# Reading the interface of a minibinder, swap by swap

Our target is a helix-turn-helix protein from Gammaproteobacteria.

Target sequence: MPTLRPIKPTERSAQREHLEQALANGDVTIGQAIKTIRRDWMGIPQKRMAEIAGISVGTLSSIERDSGNVTVANINRVLRVFGGYLNIRLK

Starting minibinder: SRRMLKVMMDYLRLILYHLENALSYLDAIAKNGPPELRESARKAYKTLAKIYDTVYSMYEKAKAMREELAKLMTEEELKEEEEEEEED

Every structure and effect we discuss comes from computation, and none has been measured in an experiment.

## Design 1: Y56F

We begin in the binder's second helix, where Tyr56 rests against the target's Pro6. Removing its hydroxyl is predicted to be harmless. The phenylalanine lies along the target's Leu4, Arg5 and Pro6, so the ring seems sufficient here. With nothing gained, the starting sequence remains the working design.

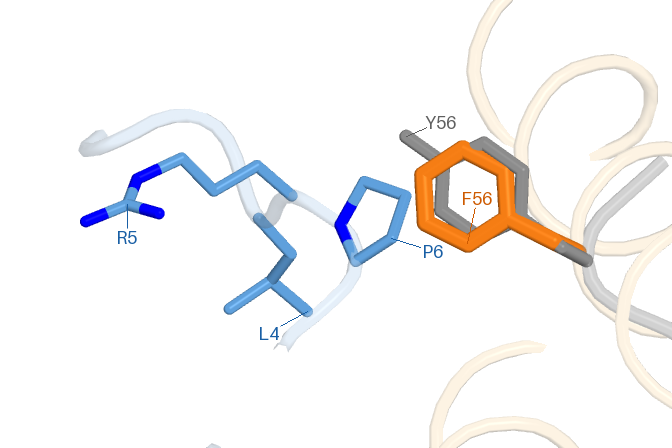
Y56F beside the target's Leu4, Arg5 and Pro6, with the old side chain in gray, the new one in orange and target residues in blue. In every panel, a dashed line is a polar contact in that particular model; the text counts only contacts that most of the models share.

## Design 2: K6W/Y17I/Y59I

The binder's Lys6 and Tyr59 only graze the target, at Pro45 and Leu4 respectively. Tyr17, in the first helix, nestles among the target's Arg12, Ile37, Trp41, Met42 and Phe82.

These swaps are expected to reduce affinity sharply, and we set them aside. No reliable complex emerges. Losing the ring from that largely hydrophobic pocket is a plausible cause, though the other swaps may contribute.

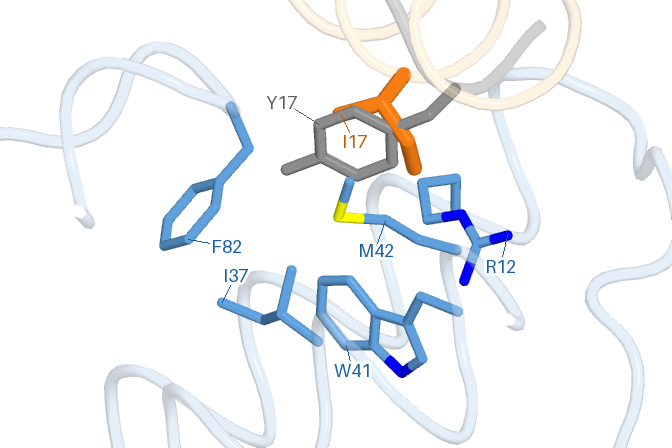
Y17I with the target's Arg12, Ile37, Trp41, Met42 and Phe82.

## Design 3: Y17F

Now Tyr17 changes alone, losing its hydroxyl within that same pocket. Predicted binding hardly moves, and the working design stands. Phenylalanine keeps all of tyrosine's partners, which suggests that the aromatic ring does the work.

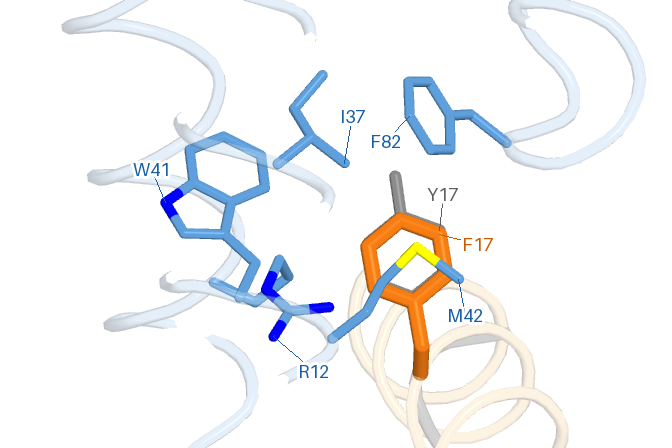
Y17F among the target's Arg12, Ile37, Trp41, Met42 and Phe82.

## Design 4: L14F

One helical turn away, the binder's Leu14 contacts the target's Met42 and Val81. A phenylalanine here is expected to leave affinity about the same, so leucine stays. The ring also reaches the target's Ile52, but the binder's Tyr17 loses touch with the target's Phe82. Perhaps one hydrophobic contact simply pays for the other.

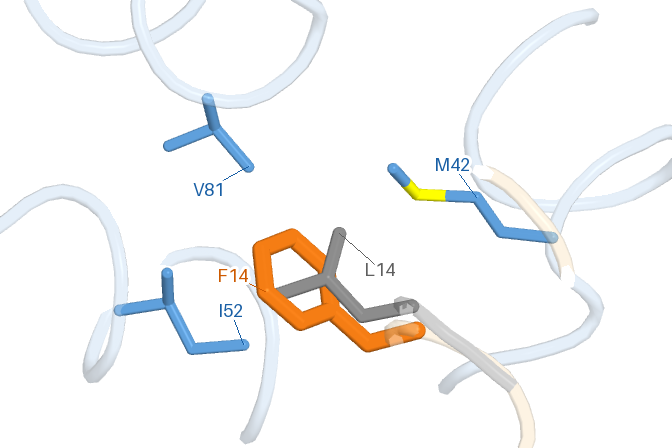
L14F with the target's Met42, Ile52 and Val81.

## Design 5: D10R/E82D/E84R

Asp10, in the binder's first helix, lies against the target's Ile44 and forms a salt bridge with its Arg48. In the binder's third helix, Glu82 has no lasting partner and Glu84 just brushes the target's Lys47.

The combination is predicted to be very harmful, and is dropped. We have no trustworthy structure to inspect. Arginine at position 10 would trade attraction to Arg48 for repulsion, a likely problem that we cannot separate from the other swaps.

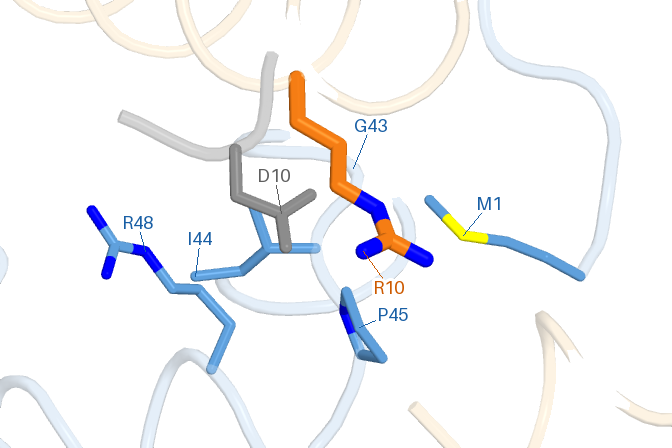
D10R near the target's Ile44, Pro45 and Arg48.

## Design 6: S24D

Farther along the first helix, the binder's Ser24 touches the target's Pro9 and hydrogen-bonds to its Arg16. Aspartate here is predicted to weaken binding, so we keep serine.

Yet the new contacts look attractive: a salt bridge to Arg16 and a hydrogen bond to the target's Ser13. Meanwhile, the binder's Asn21 and Tyr25 lose their packing against the target's Arg12 and Arg16, respectively. Those losses, or the cost of stripping water from a charge, may outweigh the new bonds.

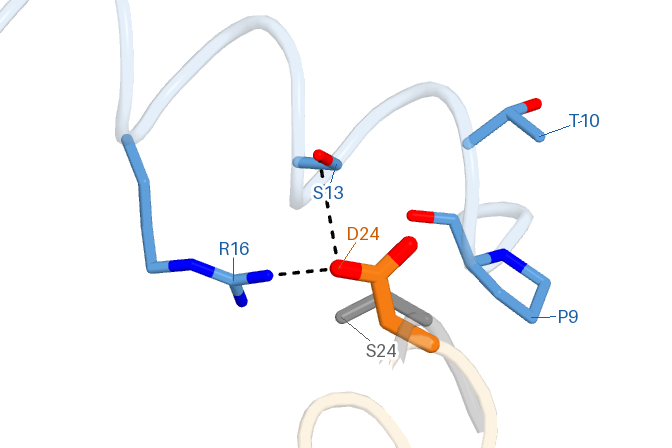
S24D with the target's Pro9, Ser13 and Arg16.

## Design 7: Y17W

We return to the binder's Tyr17, in the pocket around the target's Trp41 and Met42, with a larger ring. Tryptophan is predicted to be harmless, without improving on the working design, which stays. It preserves the packing and adds a hydrogen bond to the backbone of the target's Phe82. The pocket apparently accepts aromatics of different sizes.

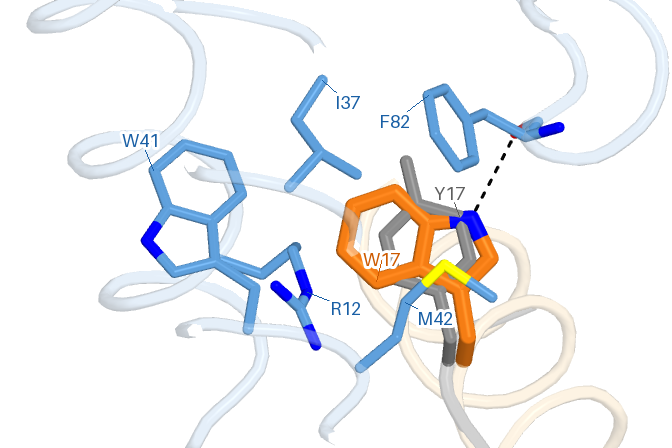
Y17W surrounded by the target's Arg12, Ile37, Trp41, Met42 and Phe82.

## Design 8: K31Y

The binder's Lys31, late in the first helix, makes only glancing contact with the target's Thr10. Swapping in tyrosine is expected to reduce affinity, and we leave it behind. The ring finds no stable partner on the target, and the contacts offer no clear explanation for the decline.

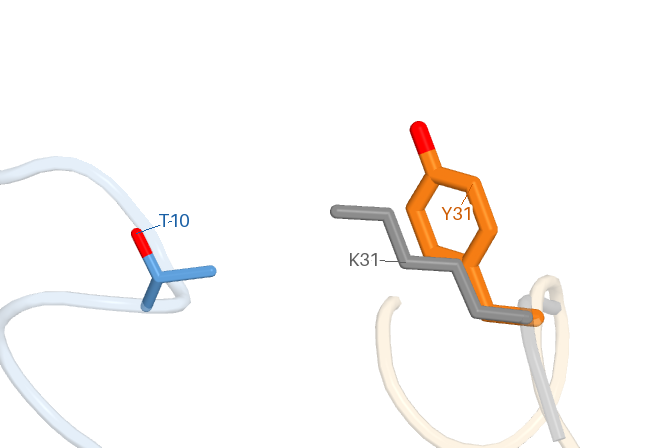
K31Y and the target's Thr10.

## Design 9: S24K/E82D/E86M

Here the binder's Ser24 changes again, beside the target's Pro9 and Arg16. So do the binder's Glu82, which has no regular contact, and Glu86, a tail residue touching the target's Met1.

The prediction is weaker binding, so none is kept. The complex is too uncertain to read. Lysine would bring bulk and positive charge next to Arg16, though its share of the loss is unknown.

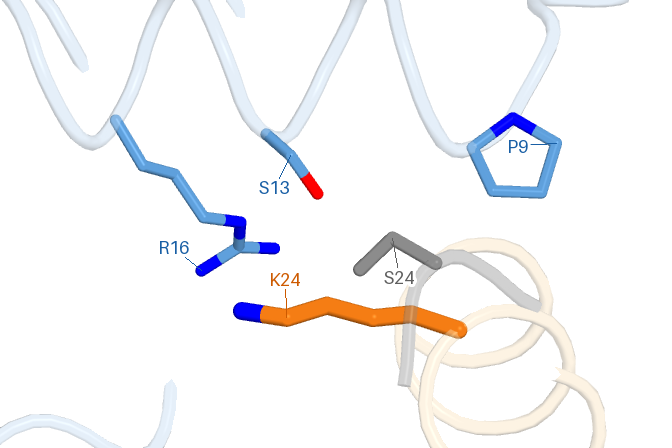
S24K near the target's Pro9, Ser13 and Arg16.

## Design 10: D10W/H18W/N21E

These swaps all fall in the binder's first helix. Asp10 pairs with the target's Arg48. His18 leans on the target's Phe82 and hydrogen-bonds to the backbone of Val81. Asn21 touches the target's Arg12 and hydrogen-bonds to Arg16.

Together they are predicted to be harmful, and the working design is unchanged. Again there is no dependable placement. Losing the Asp10 salt bridge could matter, as could accommodating two bulky rings.

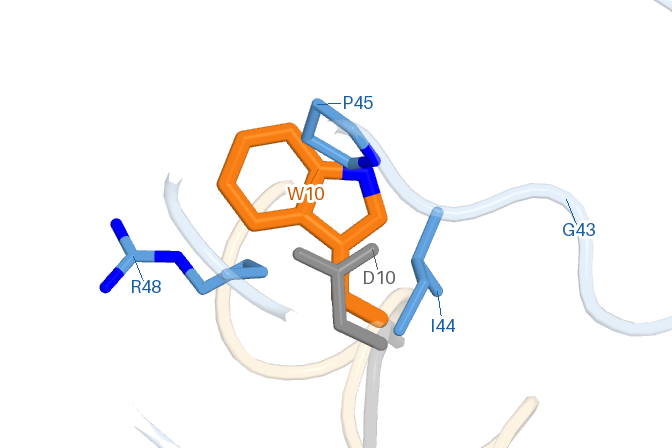
D10W beside the target's Ile44, Pro45 and Arg48.

## Design 11: E87D

In the binder's acidic tail, Glu87 skims the target's Arg38, Pro45 and Gln46. Shortening it by one carbon is expected to enhance affinity, and this becomes the working design.

Asp87 forms a salt bridge with Arg38 and settles against Gln46, while the backbone of the binder's Asp88 hydrogen-bonds to Gln46. The charge is unchanged, so the benefit probably comes from placing it better, despite the like charge of the target's nearby Glu64.

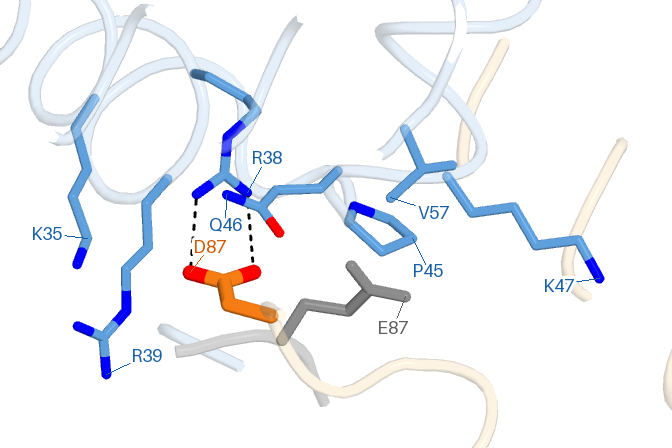
E87D with the target's Arg38, Pro45 and Gln46.

## Design 12: E85D

The same shortening now comes at the binder's Glu85, which ends the third helix and lightly touches the target's Pro45. We see no appreciable change in predicted affinity, so Glu85 stays. Aspartate packs against Pro45 but gains no charged partner, which may be why it makes so little difference.

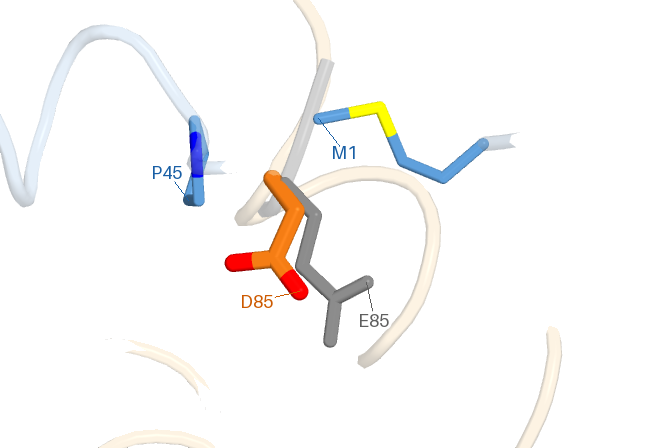
E85D with the target's Met1 and Pro45.

## Design 13: Y17F/H18K/E20Q

Back in the binder's first helix, Tyr17 fills its pocket and His18 contacts the target's Val81 and Phe82. Glu20 lies against the target's Ile7 and forms a salt bridge with Arg12.

This trio is predicted to strengthen binding, and it joins E87D in the working design. Phe17 retains the pocket contacts, Lys18 scarcely reaches Val81, and Gln20 packs against Ile7 and Arg12 without a salt bridge. The binder's Tyr25 gains a hydrogen bond to the target's Arg16 as Asn21 loses its own, and the binder's Tyr11 meets the target's Arg48.

Y17F alone was neutral earlier, so the gain may involve the other swaps or their combination. The contacts do not settle it.

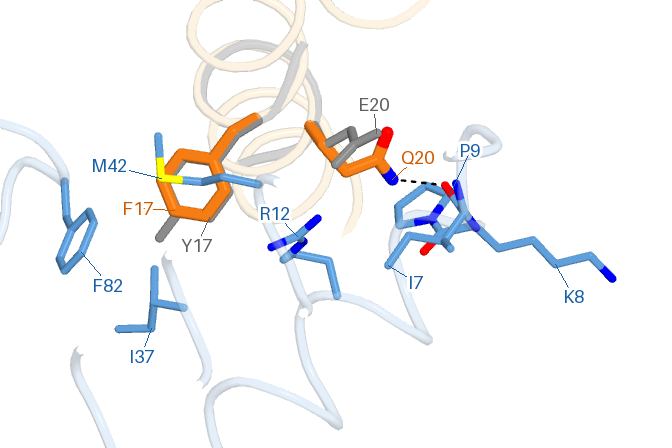
Y17F and E20Q with the target's Ile7, Arg12, Ile37, Met42 and Phe82.

## Design 14: R13F/L14W/Q20N

The binder's Arg13 lies along the target's Leu4, Gly43 and Ile44 and hydrogen-bonds to the backbone of Met42. Its neighbor Leu14 touches the target's Met42 and Val81, while the binder's Gln20 meets the target's Ile7 and Arg12.

Changing all three is expected to reduce affinity severely, so we discard them. No convincing complex is found. Phenylalanine cannot supply arginine's hydrogen bond, and tryptophan may exceed the room that sufficed for Phe14, but neither idea is tested alone.

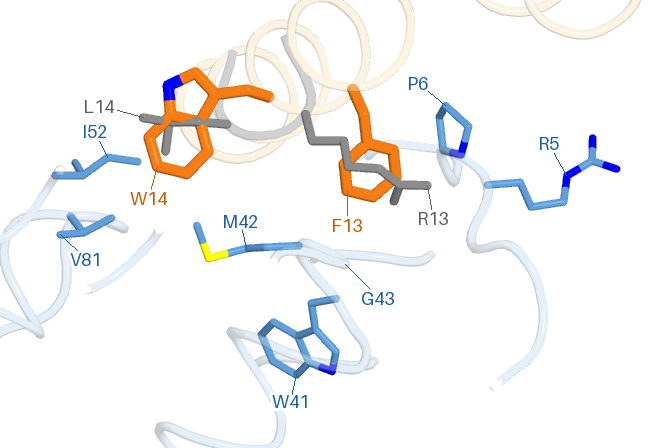
R13F and L14W near the target's Trp41, Met42, Gly43, Ile52 and Val81.

## Design 15: R13N/F17V/S24W

These swaps span the binder's first helix: Arg13 at the target's Met42 backbone, Phe17 in the pocket, and Ser24 against the target's Pro9, Arg12 and Arg16.

Binding is predicted to weaken greatly, and the working design holds. Without a credible structure, we can only suggest causes. Asparagine may be too short, valine may leave the pocket underfilled, and tryptophan may crowd serine's site.

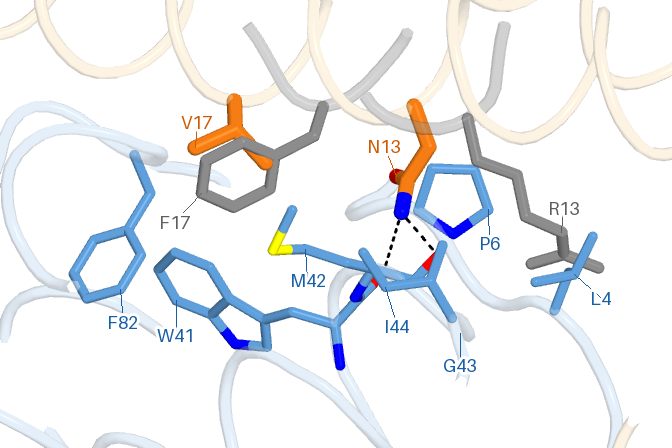
R13N and F17V with the target's Leu4, Trp41, Met42, Ile44 and Phe82.

## Design 16: F17Y/K18H/Y56L

Two swaps restore starting residues, at the binder's pocket-filling Phe17 and at Lys18, which hardly touches the target's Val81. The third replaces the binder's Tyr56, now lying along the target's Leu4, Arg5 and Pro6.

This set is predicted to be harmful and is not carried forward. His18 recovers its contacts with the target's Val81 and Phe82, but Leu56 reaches only Leu4, and the binder's Tyr25 loses its hydrogen bond to the target's Arg16. Either the missing ring at position 56 or the reversions could be responsible.

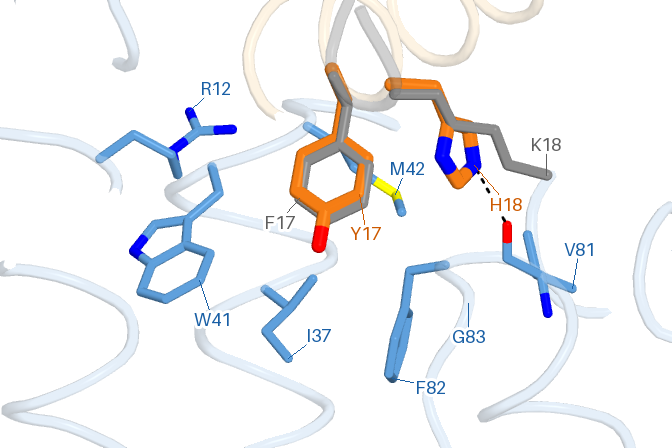
F17Y and K18H with the target's Trp41, Met42, Val81 and Phe82.

## Design 17: Y56F

We revisit the binder's Tyr56, against the target's Leu4, Arg5 and Pro6, this time in the updated working design. Phenylalanine is expected to make little difference to affinity, so tyrosine stays. The new ring packs only against Arg5, suggesting that the hydroxyl and the exact contacts matter little here.

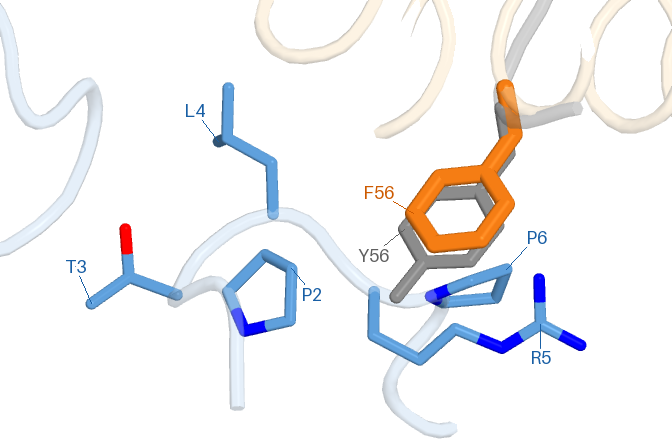
Y56F alongside the target's Leu4, Arg5 and Pro6.

## What this target wants

The best design overall is design 13, carrying Y17F/H18K/E20Q/E87D. It is predicted to bind far more strongly than the starting minibinder, with a confidently modelled interface.

Final sequence: SRRMLKVMMDYLRLILFKLQNALSYLDAIAKNGPPELRESARKAYKTLAKIYDTVYSMYEKAKAMREELAKLMTEEELKEEEEEEEDD

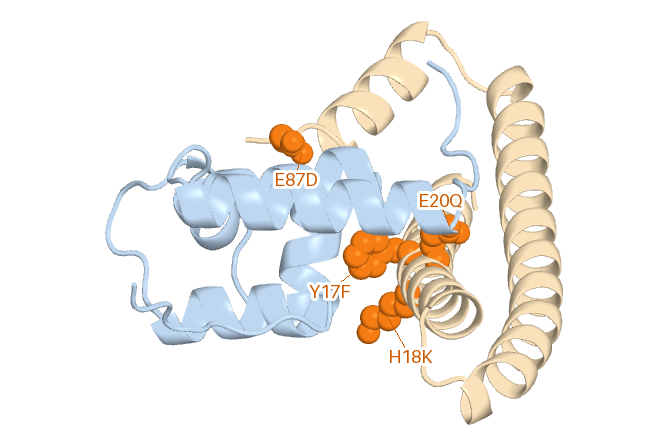
The whole final complex, with the target in pale blue, the binder in pale orange and side chains that differ from the start as orange spheres.

The predictions favor a first helix with an aromatic at position 17, filling the target's pocket around Ile37, Trp41, Met42 and Phe82. Beside it, position 14 takes leucine or phenylalanine. They also favor keeping the binder's Asp10 opposite the target's Arg48, and its Arg13 within reach of the target's Met42 backbone, although these changed only alongside other swaps.

Around that core, the predictions favor Lys18 and Gln20 as a set with Phe17, a small neutral serine at position 24, and tyrosine or phenylalanine at position 56. In the tail, they favor aspartate at position 87, facing the target's Arg38.

They argue against aspartate at position 24 and tyrosine at 31 and, less directly, against isoleucine or valine at 17 and positive charge at 10. And a new salt bridge is no guarantee: judge it together with what happens to its neighbors.